Mutations in an antibody Fv against a bacterial helix-turn-helix protein

The target was a helix-turn-helix protein from Pseudomonadota, possibly one domain of a larger chain. Its site combined helices and loops, with several acidic side chains and exposed backbone groups.

Target sequence: MISAAQCRAARALIEWSREQLSEASGIDVDVIRDFEYRTRQPGDPVRQQLQEALEQAGAVFLAENGAGEGVRLKFNRRAVQAIRRWETEGGTAGEDDV

Starting Fv: VH: QVQLQESGPGLVKPSETLSLTCTVSGGPMLTPGNGWGWIRQPPGKGLEWIGSIYYRGRTYYNPSLKSRVTISVDTSKNQFSLKMNSMTAADTAVYYCARLRVRIYDYSGKYFYIYIDYWGQGTLVTVSS VL: QSALTQPPSVSGAPGQRVAISCTGSSAYIGPYNPVHWYQQLPRTAPKLLIYGSDKRASGVPDRFSGSQSGTSASLVITGLQPEDEADYFCQSRYGSTYILVFGTGTKVTVL

Predicted starting complex, target first:
Amino acid sequence: MISAAQCRAARALIEWSREQLSEASGIDVDVIRDFEYRTRQPGDPVRQQLQEALEQAGAVFLAENGAGEGVRLKFNRRAVQAIRRWETEGGTAGEDDV
Amino acid sequence: QVQLQESGPGLVKPSETLSLTCTVSGGPMLTPGNGWGWIRQPPGKGLEWIGSIYYRGRTYYNPSLKSRVTISVDTSKNQFSLKMNSMTAADTAVYYCARLRVRIYDYSGKYFYIYIDYWGQGTLVTVSS
Amino acid sequence: QSALTQPPSVSGAPGQRVAISCTGSSAYIGPYNPVHWYQQLPRTAPKLLIYGSDKRASGVPDRFSGSQSGTSASLVITGLQPEDEADYFCQSRYGSTYILVFGTGTKVTVL
């Protein structure tokens, strides 16, 4: 099951805002924010749904002896192209670099 | 902007199987926050939910139709489909495909709601000999 | 007996306020079963107006509002306009299931 740090890292790699993760996962953006800032821990069903949305967007979660050890991109070029198509010029720092 | 378009025959004979396809454009199909559904409306009447398919292929059907309905998805074509067996004149209706939103607003994940944010144009299916 | 009941019709003159009720049992309407609303203009597909009891969909004018209390929900149209003449449907789900239910529908007539 993903950690708060893994959730933030995966969003950064796929270049998603919390609002974009909320749209894809169906999880309310306030719940995501509270999870990522560790102000309130959501239950397993919520974390699983966040993980699945991030995995569908190309995140791969790496575990050694448990959940939450790391994250990498599965489909770096495709994920960037999809995000870039829907975002405006002059957006986040990663849009033109990829 | 997500767009949905129904395709399939407009005329079906009694006792035969209806097969409709919905083509999805303008957004991803496979996310946990989305479902894909079929709704019908007999001429001049109200709306009836037929069934839905969600992430990981889970399907749910109207109990009154469950025995003769199958919904499936083909992600390689960005399509989902409705098959309805044993059609009768009572099944004459406009058939809509739809995108459903699953929204979880609590920390436990027990409480959620489902609404429809995009509808197809609808396709009239007439059941007649 | 329908799971979600709406009046068959309501009417108002331009500029007036109309309200459309949607009533059901606690299995269909409650804090954990918010009601959603759809507008269906003549010969068109339905369109989302209100979701989550009181949230307007994108592009919906603020003269449309929703509320919910107990086992009842309401759609209110203020400043009624000729283009608001349509059928309106409420929708929720049964209990904690994935079964969706629509209300009986209300025709709004602009006089």

Heavy and light chain residues carry the prefixes H: and L:, numbered sequentially along each chain; unprefixed residues are the target's. All structures and binding effects were computed predictions, not measurements. Each variant was compared with the parent sequence, the best design up to that point.

(1) The first variant combined P to T at position H:32, Y to Q at H:107 and G to V at H:109. The proline lay against Q49, E52 and A53, and the glycine grazed V46. The tyrosine contacted V31, R40 and P42 and hydrogen-bonded to D34 and, through its backbone, G43. The variant scored far below the parent, with no reliable binding pose. Losing two packed rings was a plausible cause.

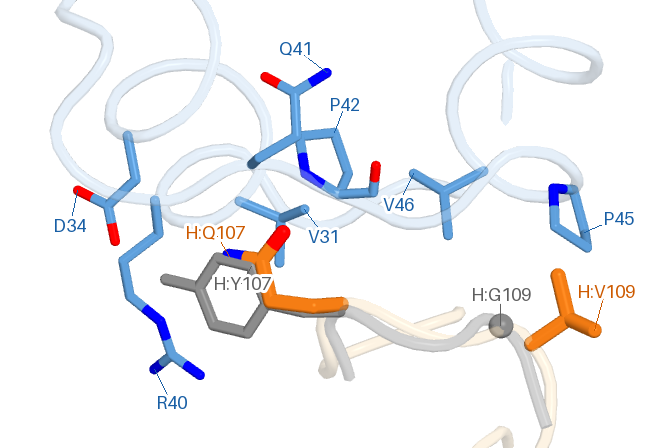
Y to Q at H:107 and G to V at H:109 near V31, D34, R40 and V46, with old side chains gray, new ones orange and target residues blue. Each close-up shows one of several predicted models, with close polar atoms joined by dashes; the text follows the consensus of the predictions, so the two can differ.

(2) G to D at position H:33 accompanied R to W at H:101. The old residues hydrogen-bonded to the backbones of A24 and E23, respectively. The modelled interface deteriorated sharply, leaving the Fv's placement uncertain. Either larger residue may have crowded this close approach.

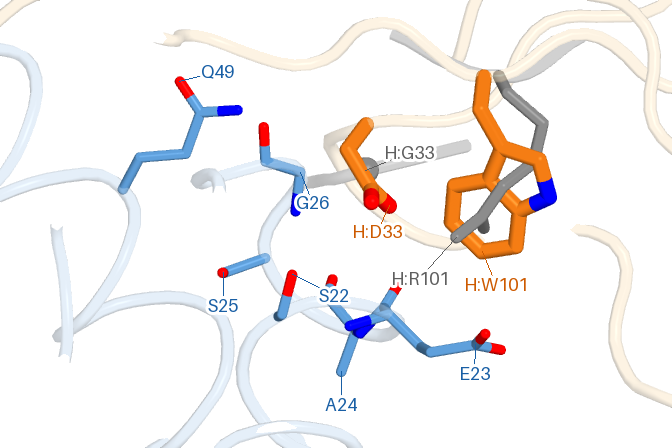
G to D at H:33 and R to W at H:101, near E23 and A24.

(3) Next came L to N at position H:30, G to T at H:33 and G to I at H:109. The leucine brushed Q56, while the glycines bonded to A24 and skimmed V46, respectively. This variant fell far below the parent and could not be placed dependably. Branched side chains perhaps fitted poorly where glycine had needed little room.

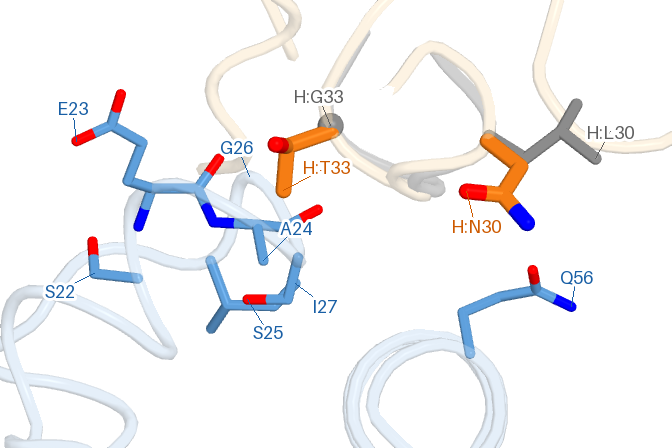
G to T at H:33 and L to N at H:30, overlaid on the parent's pose near A24 and Q56.

(4) P to K at position H:32 was joined by R to Q at H:103 and G to R at H:109. The proline packed against the Q49 helix, the glycine lay near V46, and the arginine hydrogen-bonded to S22 and touched G26. The modelled interface deteriorated severely. Without a trustworthy pose, no single mutation could be blamed.

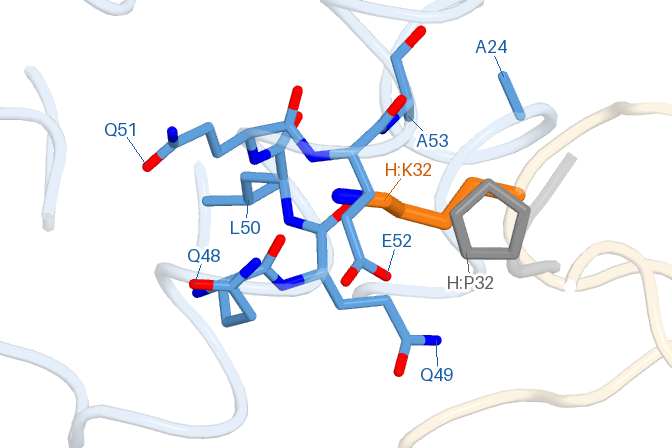
P to K at H:32, overlaid on the parent's pose near Q49, E52 and A53.

(5) The mutations were T to V at position H:31, R to K at H:103 and D to E at H:106. The threonine hydrogen-bonded to the A24 backbone, the arginine to S22, and the aspartate grazed V31 and V46. The variant scored level with the parent, which was retained. Valine still packed against A24, lysine against D28, and glutamate stayed peripheral. A new salt bridge from H:R99 to E23 may have offset the lost hydrogen bonds.

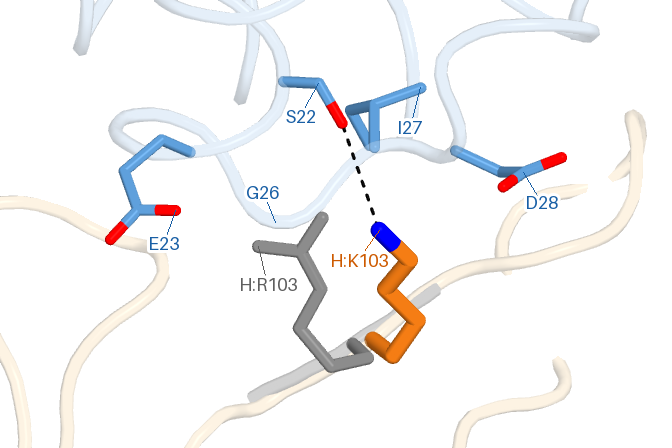
R to K at H:103, with S22, G26 and D28.

(6) Y to R at position H:55 was combined with R to I at H:103 and S to T at H:108. The tyrosine contacted E52 and Q56, the arginine S22 and G26, and the serine brushed P45 and V46. The result scored below the parent. H:R55 paired with E52, H:I103 lay against G26 and D28, threonine stayed marginal, and H:R99 again reached E23. The added salt bridges apparently did not repay the lost aromatic packing or some other cost.

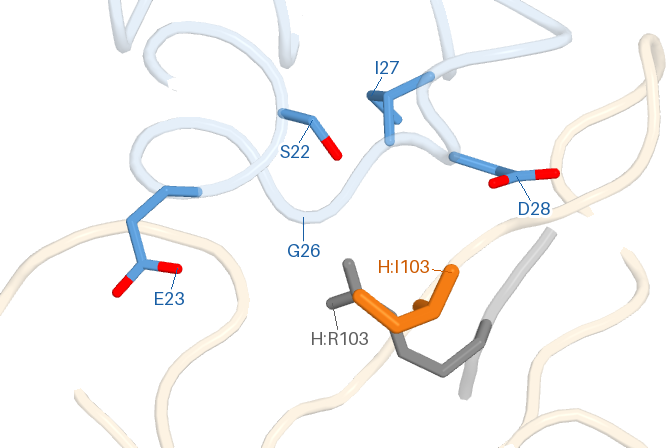
R to I at H:103, with S22, G26 and D28.

(7) This variant carried P to A at position H:32, I to M at H:104 and Y to N at H:107. The rings packed around Q49 and P42, respectively; the isoleucine rested on I27, its backbone bonded to G26 and D28. A steep deterioration of the modelled interface left no credible pose, possibly because three packing sites changed together.

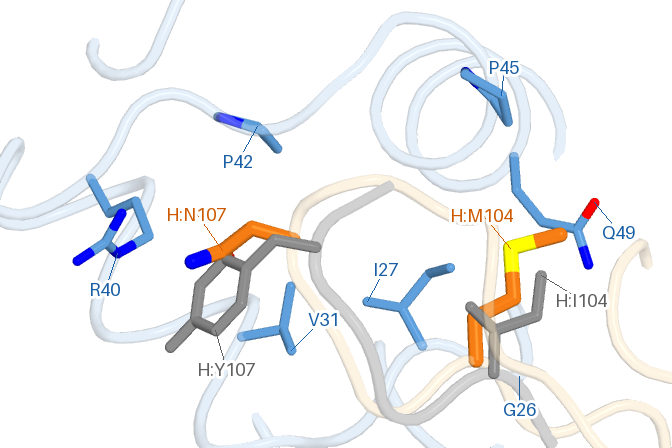
Y to N at H:107 and I to M at H:104, near I27, V31 and P42.

(8) Y to Q at position H:55, R to Y at H:103 and Y to R at H:107 replaced side chains that hydrogen-bonded to Q56, S22 and D34, respectively. The variant scored far below the parent, its binding mode unresolved. Arginine at H:107 might have been repelled by R40, although neutral replacements had also appeared in poor variants.

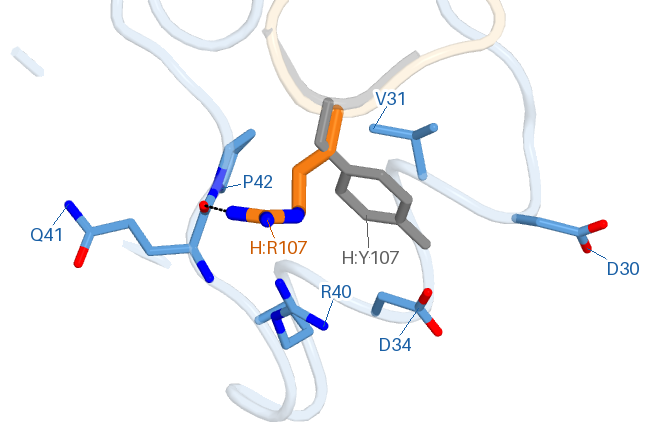
Y to R at H:107, near V31, D34 and R40.

(9) S to T at position H:108 and G to L at H:109 altered neighbours that lightly touched V46, the serine also P45. The modelled interface deteriorated. Leucine packed against P45, but H:Y107 lost its packing with D34, and H:P32 traded E52 for S25. Added bulk probably nudged the loop out of position.

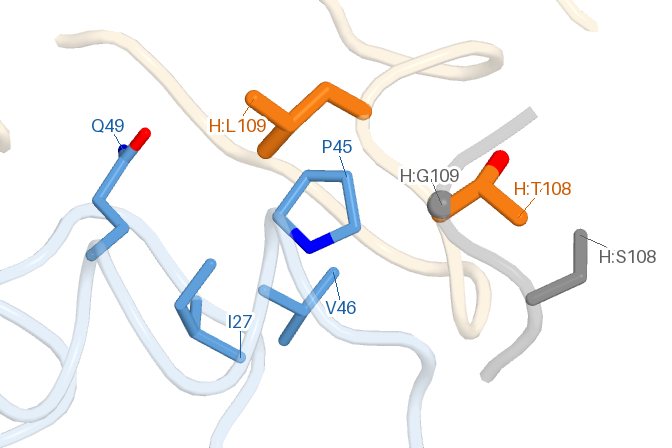
G to L at H:109 and S to T at H:108, beside P45 and V46.

(10) R to L at position H:103 was paired with Y to K at H:105. The arginine bonded to S22, and the tyrosine only skimmed D28 and V31. The variant scored above the parent and replaced it. Both new residues packed against D28, and lysine formed a salt bridge with it. H:R99 paired with E23, while H:P32 and H:Y55 lost packing with E52. Charge complementarity at D28 was a likely contributor, though neither mutation was tested alone.

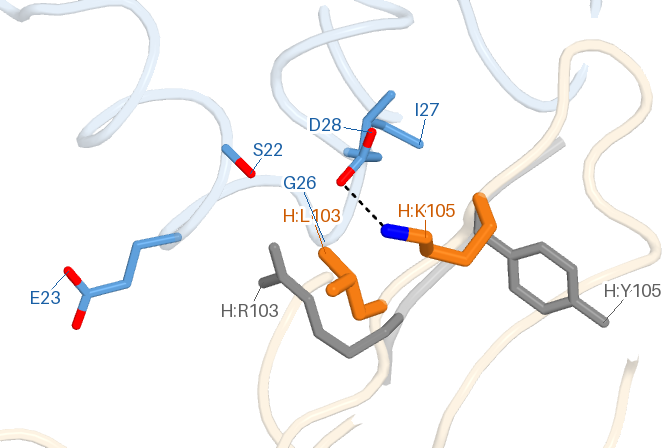
R to L at H:103 and Y to K at H:105, with S22 and D28.

(11) S to N at position H:108 changed a residue that grazed P45 and V46. The modelled interface improved, and the mutation was carried forward. Asparagine also brushed G43, but such faint contacts did not explain the gain.

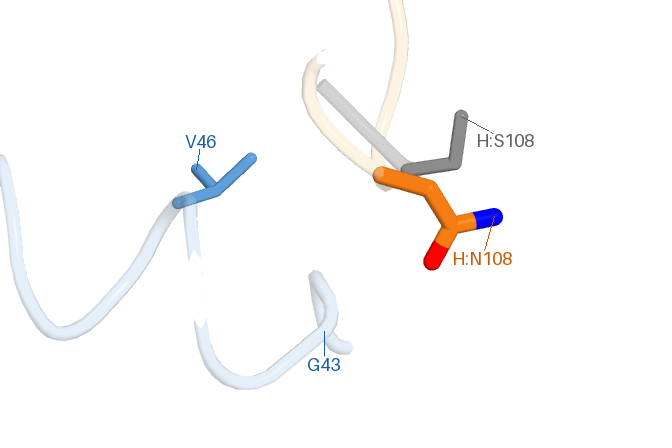
S to N at H:108, beside G43 and V46.

(12) The next set was W to L at position H:36, R to Q at H:101 and D to R at H:117. Only the arginine had steady target contact, packing against E23 and bonding to its backbone. Scoring above the parent, this variant became the new one. Glutamine preserved those contacts, leucine made none, and H:R117 took over the E23 salt bridge from H:R99. H:P32 regained E52 and formed a backbone hydrogen bond to Q49. Exchanging an acid for a base near E23 plausibly helped, although credit could not be divided.

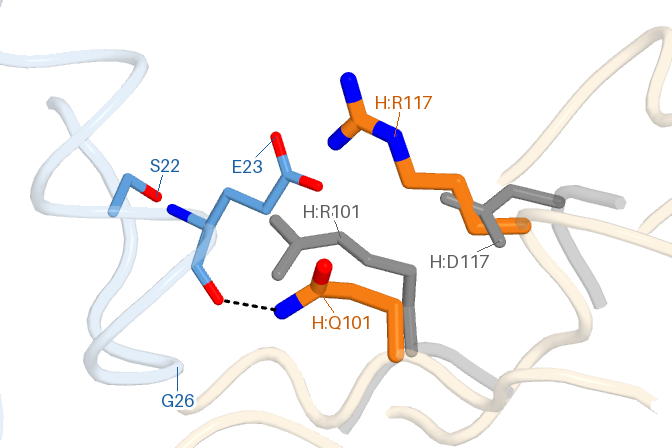
R to Q at H:101 and D to R at H:117, near E23.

(13) Y to D at position H:107 and R to V at H:117 removed the ring spanning V31, D34, R40 and P42 and the charge paired with E23. The modelled interface deteriorated greatly. Aspartate formed a salt bridge with R40 and kept P42 and G43, but valine had no lasting contact, the pose shifted, and H:Q101 lost its packing with E23. One new ion pair seemingly could not replace two anchors.

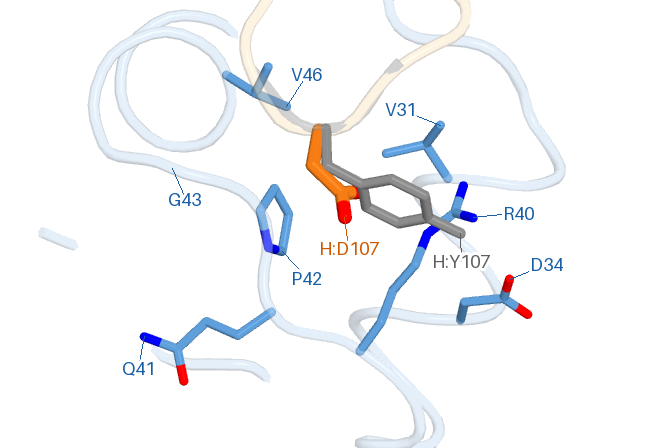
Y to D at H:107, with D34, R40 and P42.

(14) T to S at position H:31 trimmed a residue that hydrogen-bonded to A24 and packed against A24 and Q56. The variant scored about the same as the parent, which stayed. Serine kept the A24 packing and bonded to Q56 instead, apparently an even exchange.

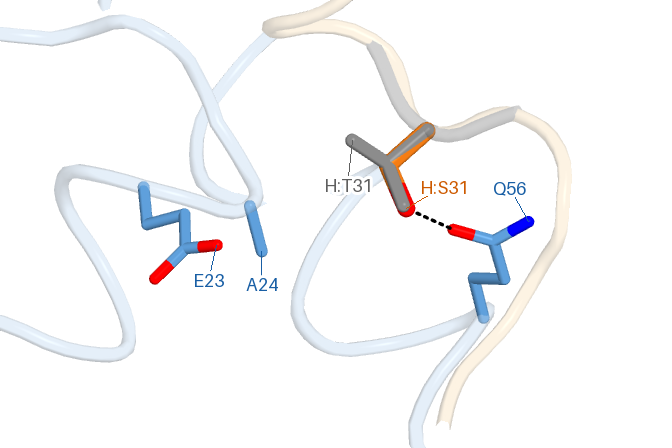
T to S at H:31, with A24 and Q56.

(15) L to V at position L:100 shortened a side chain without steady target contact. The modelled interface was essentially unchanged, and the mutation was not kept. Valine likewise stayed clear of the target, which probably explained the tolerance.

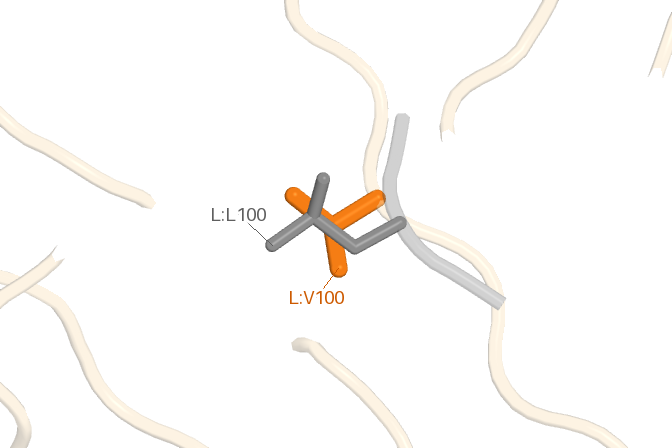
L to V at L:100, with no target residue close enough to draw.

(16) D to W at position H:106 replaced a residue barely reaching V31 and V46. This variant scored far below the parent. Tryptophan only brushed R40, the pose moved, and packing was lost between H:Y107 and D34 and between H:R117 and E23. Since glutamate had been tolerated in variant 5, excess bulk or lost negative charge was the likely cause.

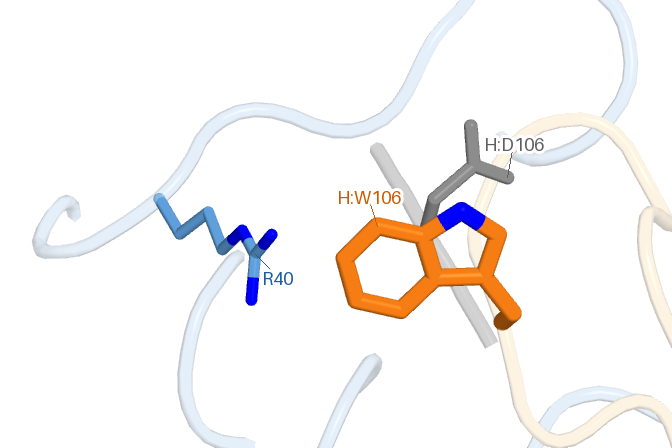
D to W at H:106, beside R40.

Variant 12 was the best overall, with a confidently modelled interface that scored far above the start. It carried H:L36, H:Q101, H:L103, H:K105, H:N108 and H:R117.

Final Fv: VH: QVQLQESGPGLVKPSETLSLTCTVSGGPMLTPGNGLGWIRQPPGKGLEWIGSIYYRGRTYYNPSLKSRVTISVDTSKNQFSLKMNSMTAADTAVYYCARLQVLIKDYNGKYFYIYIRYWGQGTLVTVSS VL: QSALTQPPSVSGAPGQRVAISCTGSSAYIGPYNPVHWYQQLPRTAPKLLIYGSDKRASGVPDRFSGSQSGTSASLVITGLQPEDEADYFCQSRYGSTYILVFGTGTKVTVL

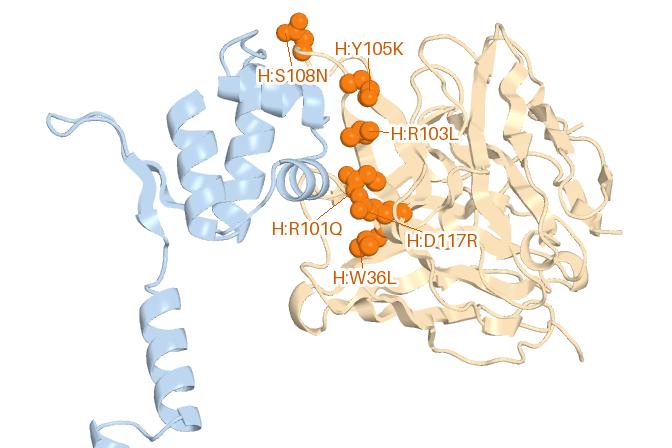
The final complex, with the target pale blue, the binder pale orange and mutated side chains as orange spheres.

The predictions favored a heavy-chain interface with positive charges facing the target's acids: H:K105 at D28, H:R117 at E23 and H:R56 at E52. They favored tyrosine at H:107 across V31, D34, R40 and P42, proline at H:32 against the Q49 helix, and backbone pairing through H:G33 and H:I104, although these four were only mutated in combinations. Leucine at H:103 packed against D28, glutamine sufficed at H:101, threonine or serine suited H:31, and asparagine was preferred at H:108. The models argued against tryptophan at H:106 and, less directly, against threonine at H:108 and any enlargement of H:G33 or H:G109. Extra salt bridges brought no predicted gain in variants that gave up an interface tyrosine at H:55 or H:107.